# Editing a two-helix minibinder against an ECF sigma factor

An arginine near the end of the target chain meets four binder side chains at once, three through packing and one through a hydrogen bond. It belongs to an RNA polymerase sigma-70 factor of the ECF subfamily, from Acidimicrobiia. The binder is a 63-residue miniprotein that approaches it with two helices.

Target sequence: MARRLEEIYDDLAPAVTGYFRGRGSSDPEAACGDVFVSVAGALPSFRGNDAALRRWVFTIAHHRLVDELKSARREREVVTDTLPETDGSTGGDPIDGDLVAALGSLTDEQREVVVLRYVADLPIRDVARIVGKKTGAVKMLQARGLDELRTRLAEPDA

Starting binder: SKKDIIAYLIGFIRLAIAVIDYIEELLAAGKGSDEEDKKNKRVIEKLKNLIISDSKMISDLLN

In silico complex, binder last:
Amino acid sequence: MARRLEEIYDDLAPAVTGYFRGRGSSDPEAACGDVFVSVAGALPSFRGNDAALRRWVFTIAHHRLVDELKSARREREVVTDTLPETDGSTGGDPIDGDLVAALGSLTDEQREVVVLRYVADLPIRDVARIVGKKTGAVKMLQARGLDELRTRLAEPDA
Amino acid sequence: SKKDIIAYLIGFIRLAIAVIDYIEELLAAGKGSDEEDKKNKRVIEKLKNLIISDSKMISDLLN
């Protein structure tokens, strides 16, 4: 049991942390930790293959993010006005802020679909289940998100 | 950790490729003005440079 949880963590935690970074979480590592606390509690009753497990983990991650966004709105956090970045000379943060900044121009729905599809690398059907939308709506949000990224990246910085 | 950073970089490489593919479909359709096509080609170049830079960082982290 502990060995299986360790394997799942080793396999998925990097992608879960990356998801939270791509969505601008204030502390992606802590959010990932919260996800895996929930996974540990529910794992004994989980049934399914590796794809179902990945979808299930990202369902928990999505809910954790939604809760974080609700709390941030209520608190009106002063520090959330800046992009999530650190002065990490040790390779803690992403290289090109233009793409990260362009994600900020998307609607919340577009951004969630784009990040789940490409940063979390989930197929459209799984993204649709996670966000509670039909696959056609997810395809439309994806296309509009990619077009907004194109438009934003074509603009000069500032 | 290194694994977290690598997964993050790979995710953004996937996103950059998706935007490039989308723009190439727009260019292939031939409906853009010359000015739009020029801007779109510059975005592709920017994204290719990002992919190269991220790929080099991944390589450094694996070594």

That arginine is target Arg150. From there, binder helix 1 runs across a hydrophobic patch formed by target Leu99, Leu103, Val114 and Tyr118, and reaches target Pro14, Thr17 and Arg21. Helix 2 rests against target Leu153 and Ala154.

All structures and binding effects described here come from computation, not experiment. Each trial is compared with the template, the best design so far, which is initially the starting binder.

## Trial 1: Arg14Tyr/Leu15Tyr

Arg14Tyr/Leu15Tyr comes out far behind in the prediction. In helix 1 of the template, Arg14 forms a salt bridge with target Asp121, while Leu15 sits in the hydrophobic patch. The variant cannot be placed reliably, so its contacts are unknown. Losing the charge and crowding the patch with a ring are both plausible causes.

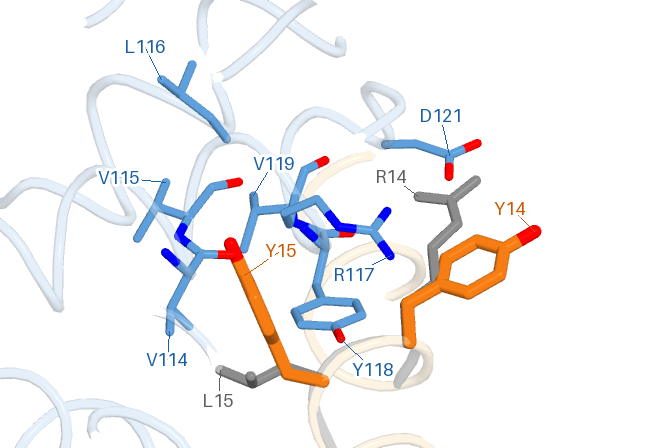
Arg14Tyr/Leu15Tyr laid onto the template's pose, with old side chains gray, new ones orange and target residues, including Val114, Tyr118 and Asp121, blue. Throughout, dashed lines are the polar contacts of just the one model drawn; the discussion ignores those that don't recur across predictions.

## Trial 2: Asp54Tyr

Asp54Tyr leaves predicted affinity about the same. The helix 2 aspartate only grazes target Ile95, whereas tyrosine hydrogen-bonds to that residue's backbone. Binder Tyr8 also gains contact with it, but binder Lys3 loses target Pro14. An added hydrogen bond need not bring a net gain, and the edit is not kept.

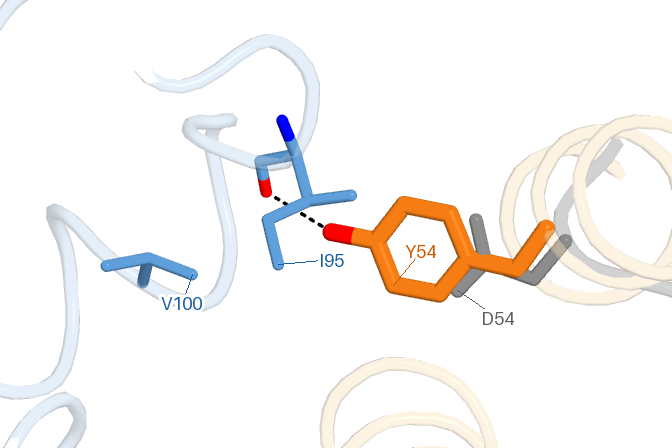
Asp54Tyr beside target Ile95 and Val100.

## Trial 3: Leu26Ile

With Leu26Ile, computed binding hardly moves. Leucine at this helix 1 position lies against target Arg150, while isoleucine only brushes target Asp147 and Arg150. Binder Val19 also loses touch with the arginine. This portion of the packing appears to contribute little, and Leu26 stays.

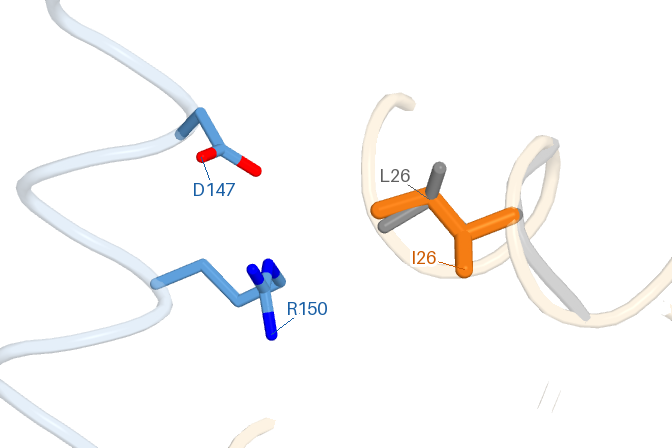
Leu26Ile with target Asp147 and Arg150.

## Trial 4: Val43Asn

Val43Asn is predicted to destabilize the complex severely. Valine on helix 2 packs against target Leu153 and Ala154, and asparagine retains only the alanine. Contacts from binder Lys3 to target Pro14 and binder Leu50 to target Leu99 also disappear. A polar amide probably suits this nonpolar spot poorly, since it must shed water without finding a hydrogen-bond partner.

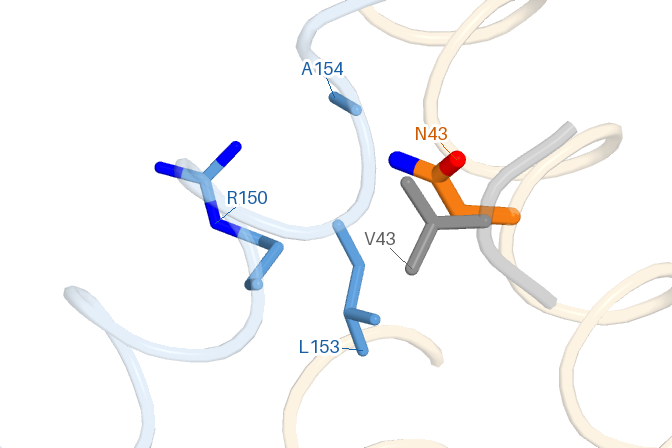
Val43Asn near target Arg150, Leu153 and Ala154.

## Trial 5: Leu15Ile

With Leu15Ile, predicted affinity increases. Isoleucine keeps leucine's contacts with target Leu99, Leu103, Val114 and Tyr118 but gives up Leu149. Nearby, binder Ala18 gains target Leu146, and binder Phe12 loses target Gly22.

The two side chains have the same size and differ in where they branch, so the gain likely reflects a shape that seats helix 1 better in the patch. Ile15 enters the template.

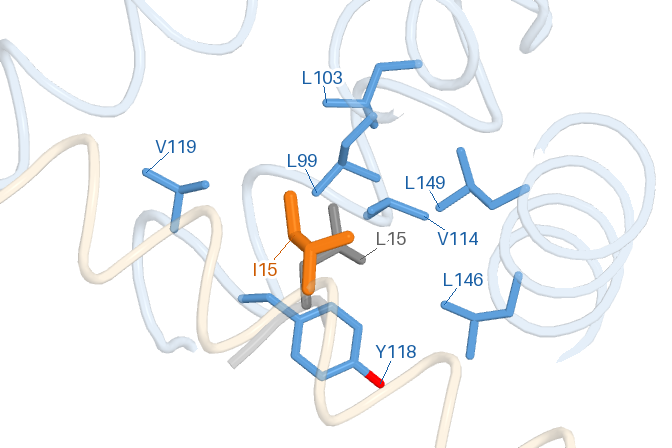
Leu15Ile among target Leu99, Leu103, Val114, Tyr118, Leu146 and Leu149.

## Trial 6: Met57Arg

Met57Arg finishes level with the template in the prediction. In the current template, this helix 2 methionine has no stable partner, and arginine merely skims target Asp93 and Ile95. Placing a positive charge near an acid produces no salt bridge here, and Met57 remains.

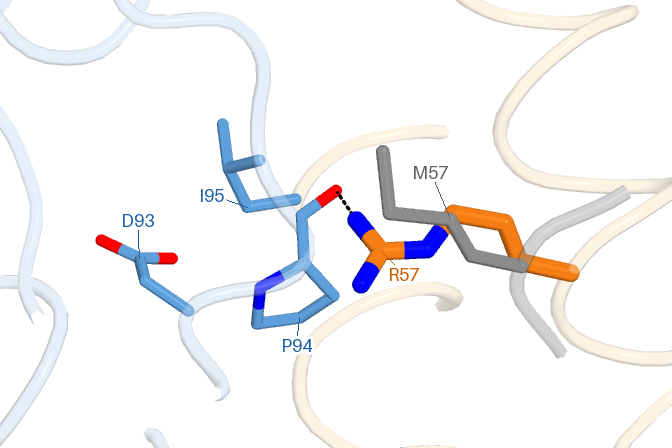
Met57Arg alongside target Asp93, Pro94 and Ile95.

## Trial 7: Ile5Gln/Leu50Met

Ile5Gln/Leu50Met makes no appreciable difference to computed binding. Neither isoleucine nor glutamine at binder position 5 engages the target consistently. On helix 2, methionine preserves leucine's contact with target Leu99 and drops the one with Asp96. The pair seems tolerated because it alters little at the interface, and neither edit is adopted.

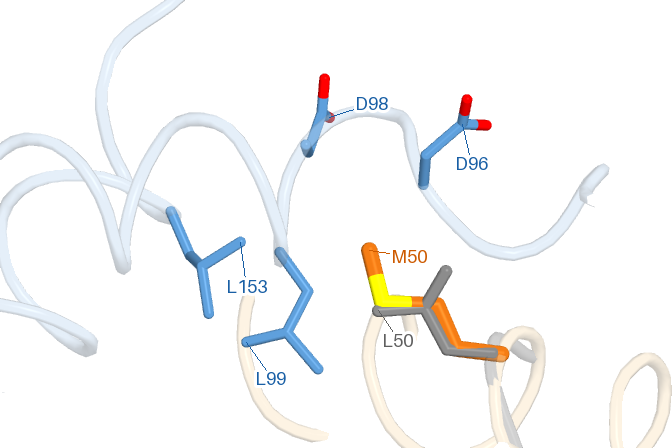
Leu50Met with target Asp96, Asp98, Leu99 and Leu153.

## Trial 8: Asp4Ala

Asp4Ala is predicted to stabilize the complex. The aspartate, early in helix 1, touches target Thr17 but holds its negative charge close to target Glu29. Alanine keeps the threonine contact without the charge, and binder Tyr8 picks up target Gly18.

Relief of repulsion by a small, helix-friendly residue is the likely explanation. Ala4 joins Ile15 in the template.

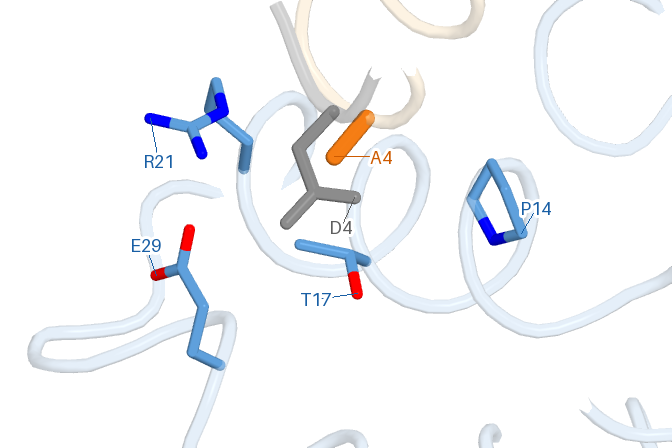
Asp4Ala near target Pro14, Thr17, Arg21 and Glu29.

## Trial 9: Leu50Val

After Leu50Val, predicted affinity is essentially unchanged. Leucine rests on target Leu99, while the shorter valine scarcely reaches target Asp96 or Leu99. This helix 2 contact looks dispensable, perhaps because helix 1 also covers the same target leucine. The template keeps Leu50.

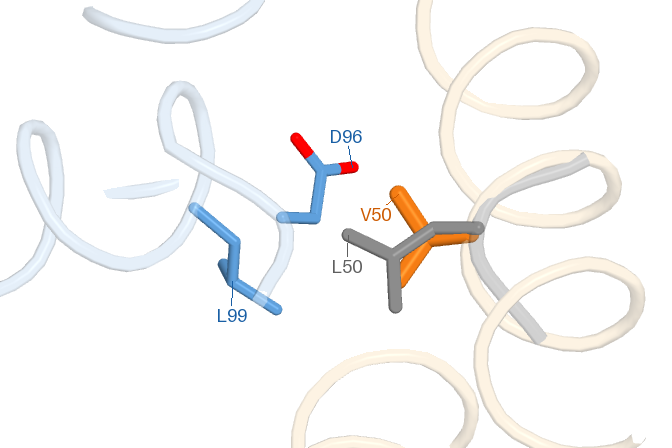
Leu50Val beside target Asp96 and Leu99.

## Trial 10: Ile23Tyr/Asn40Glu

With Ile23Tyr/Asn40Glu, computed binding goes down sharply. Both original residues engage target Arg150: Ile23 packs against it from helix 1, and Asn40 hydrogen-bonds to it from helix 2. Glutamate could in principle pair with arginine, but the variant yields no trustworthy pose. The larger side chains may disrupt the fit around the arginine, although neither edit can be blamed individually.

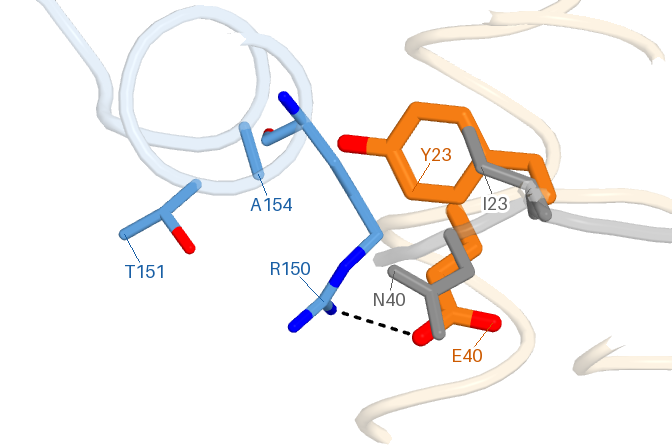
Ile23Tyr/Asn40Glu with target Arg150, Thr151 and Ala154.

## Trial 11: Lys39Ile

Lys39Ile ties with the template in the prediction. The helix 2 lysine has no lasting contact, whereas isoleucine reaches target Ala154. Meanwhile, binder Tyr8 loses target Gly18. These changes may cancel or may both be minor, and Lys39 is retained.

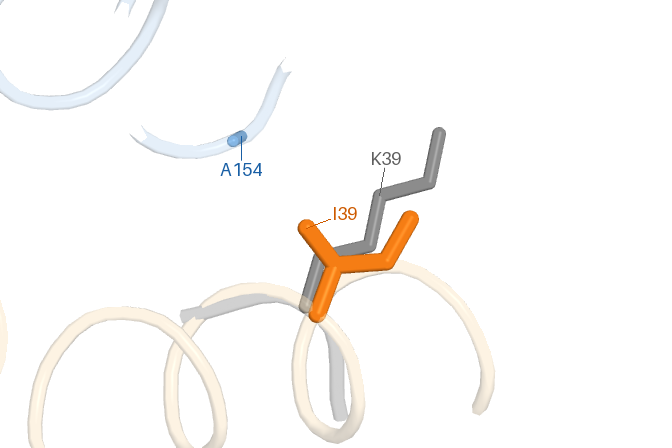
Lys39Ile next to target Ala154.

## Trial 12: Leu50Lys

Leu50Lys has little effect on predicted affinity. Like leucine, lysine packs against target Leu99, and it adds a salt bridge to target Asp96. Surface ion pairs often repay little more than the cost of displacing water, which may apply here. Methionine, valine and lysine have now all been tolerated at this position, and Leu50 stays.

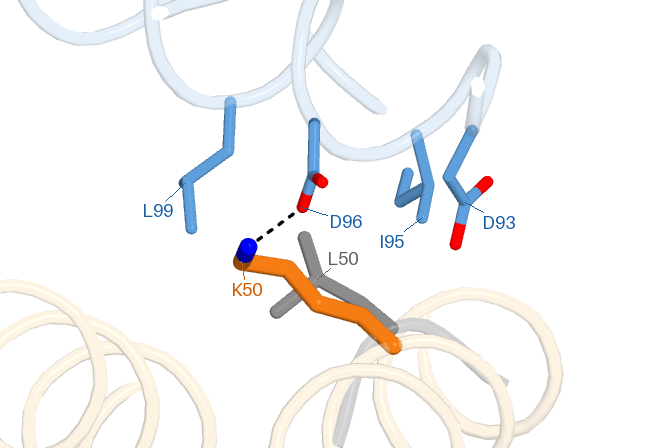
Leu50Lys near target Asp93, Ile95, Asp96 and Leu99.

## Trial 13: Ala4Leu/Val43Ile

With Ala4Leu/Val43Ile, predicted affinity decreases greatly. Binder Leu4 keeps target Thr17 and adds Pro14, while binder Ile43 keeps target Ala154 but trades Leu153 for Arg150. Binder Lys3 and Tyr8 lose target Pro14 and Gly18, respectively. Both edits add bulk and could shift the helices, but this trial alone cannot apportion the loss.

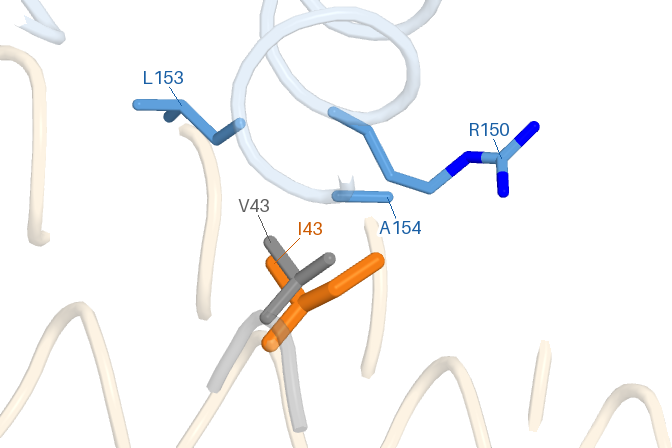
Val43Ile with target Arg150, Leu153 and Ala154.

## Trial 14: Lys46Thr

Lys46Thr leaves computed binding about where it was. The helix 2 lysine hydrogen-bonds to the backbone of target Leu153, and the shorter threonine makes no persistent contact. That bond appears to be worth little, possibly because it requires restraining a long, flexible side chain. The edit is not carried forward.

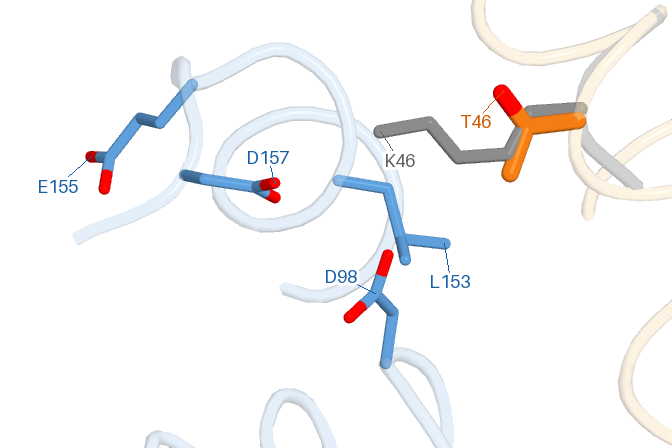
Lys46Thr near target Asp98, Leu153, Glu155 and Asp157.

## Trial 15: Ala4Leu

Ala4Leu alone comes out behind in the prediction. Leucine touches target Thr17 just as alanine does, but binder Lys3 loses target Pro14, and a new salt bridge from binder Lys46 to target Asp98 does not compensate. Position 4 therefore seems to need small size as well as the absence of negative charge.

The drop is smaller than in trial 13, which used the same template, suggesting that Val43Ile adds to the damage in that pair.

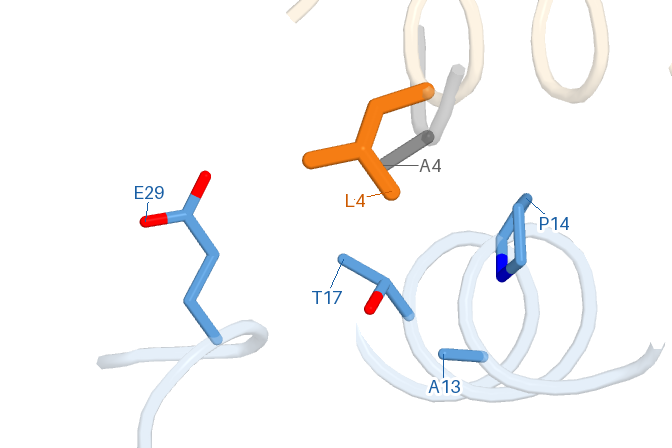
Ala4Leu beside target Ala13, Pro14, Thr17 and Glu29.

## Trial 16: Tyr8Gln/Arg14Lys

Tyr8Gln/Arg14Lys is predicted to destabilize the complex. Binder Tyr8 spreads across target Gly18, Arg21 and Gly22, whereas glutamine contacts only the arginine, though with a hydrogen bond. Binder Lys14 retains the salt bridge to target Asp121 and the packing against Tyr118, but lacks arginine's hydrogen bond to the Tyr118 backbone. Binder Phe12 also exchanges target Leu103 for Asp96.

Each edit replaces a broad, flat group with a smaller one, and either could account for the loss.

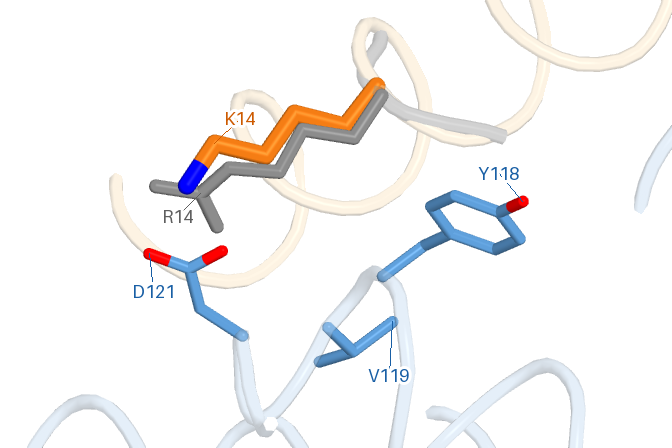
Arg14Lys with target Tyr118, Val119 and Asp121.

## Trial 17: Leu9Ser

Leu9Ser is roughly neutral for predicted affinity. Although this helix 1 leucine touches target Ile95 in the starting design, it has no consistent contact in the template, and serine has none either. That probably explains why a small polar residue is tolerated. Leu9 remains.

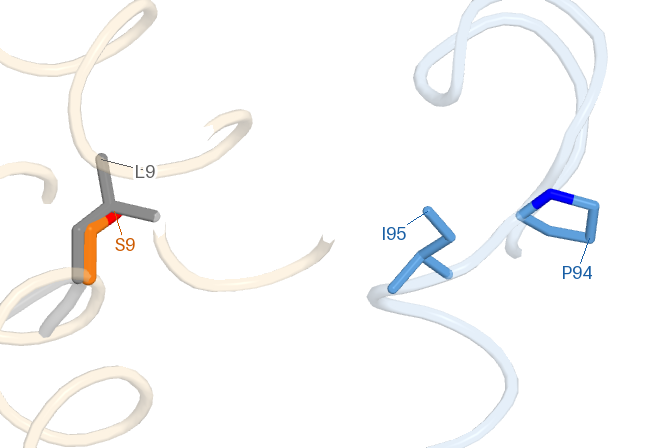
Leu9Ser alongside target Pro94 and Ile95.

## Trial 18: Ala4Pro/Leu9Pro

With Ala4Pro/Leu9Pro, computed binding goes down. Binder position 4 loses target Thr17, and position 9 still has no partner. Binder Lys3 loses target Pro14, and binder Arg14 loses its hydrogen bond to the backbone of target Tyr118. New contacts from binder Phe12 to target Gly22 and binder Ile15 to target Val119 do not make up for this.

Proline lacks the backbone hydrogen that helices rely on, so one or both edits may distort helix 1.

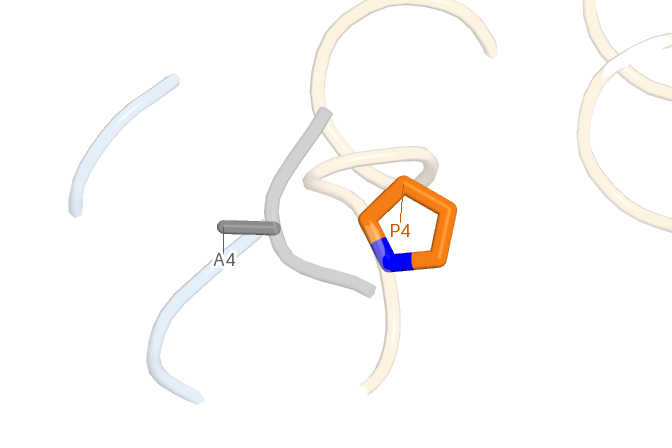
Ala4Pro, with the old binder laid onto the new pose and no target residue near enough to draw.

## Trial 19: Ile5Asp/Phe12Leu

Ile5Asp/Phe12Leu comes out ahead in the prediction. Binder Ile5 only grazes target Arg21, whereas aspartate forms a salt bridge with it and packs against target Ile95. Further along helix 1, leucine keeps phenylalanine's contacts with target Leu99 and Val100 but no longer reaches Leu103.

The new charge pair may drive the gain, or leucine may fit the patch more comfortably. Neither edit is tested alone, and both enter the template.

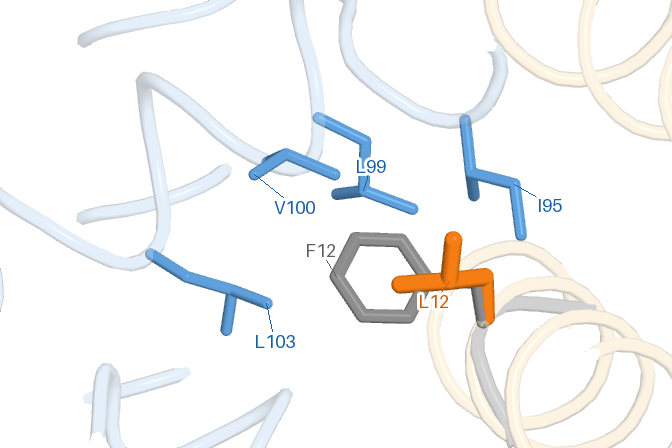
Phe12Leu among target Ile95, Leu99, Val100 and Leu103.

## The resulting design

The best design carries Asp4Ala/Ile5Asp/Phe12Leu/Leu15Ile. It comes out far ahead of the starting binder in the prediction, and its interface is modelled with confidence.

Final binder: SKKADIAYLIGLIRIAIAVIDYIEELLAAGKGSDEEDKKNKRVIEKLKNLIISDSKMISDLLN

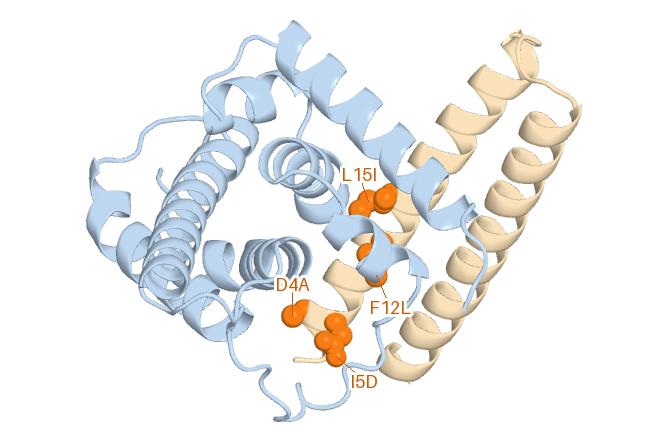
The whole final complex, with the target pale blue, the binder pale orange and side chains that differ from the start as orange spheres.

## What this target wants from a binder

The predictions favor a helix that presents medium-sized aliphatic side chains to the hydrophobic patch around target Leu99 and Tyr118. Isoleucine is preferred over leucine at binder position 15, and Leu12 is favored together with Asp5, which pairs with target Arg21. Position 4 does best with a small, uncharged alanine near target Thr17 and Glu29. On helix 2, compact, nonpolar Val43 suits target Leu153 and Ala154.

They also favor keeping binder Tyr8 over target Gly18 and Arg21, binder Arg14 at target Tyr118 and Asp121, and binder Ile23 and Asn40 around target Arg150, although this evidence comes from paired edits. Binder positions 9, 26, 39, 46, 50, 54 and 57 accept at least one substitution with little predicted effect.

The changes to avoid, as modelled, are an acid or extra bulk at position 4, a polar or probably a larger residue at 43, tyrosines at 14 and 15 together, the Ile23Tyr/Asn40Glu pair, and paired prolines in helix 1.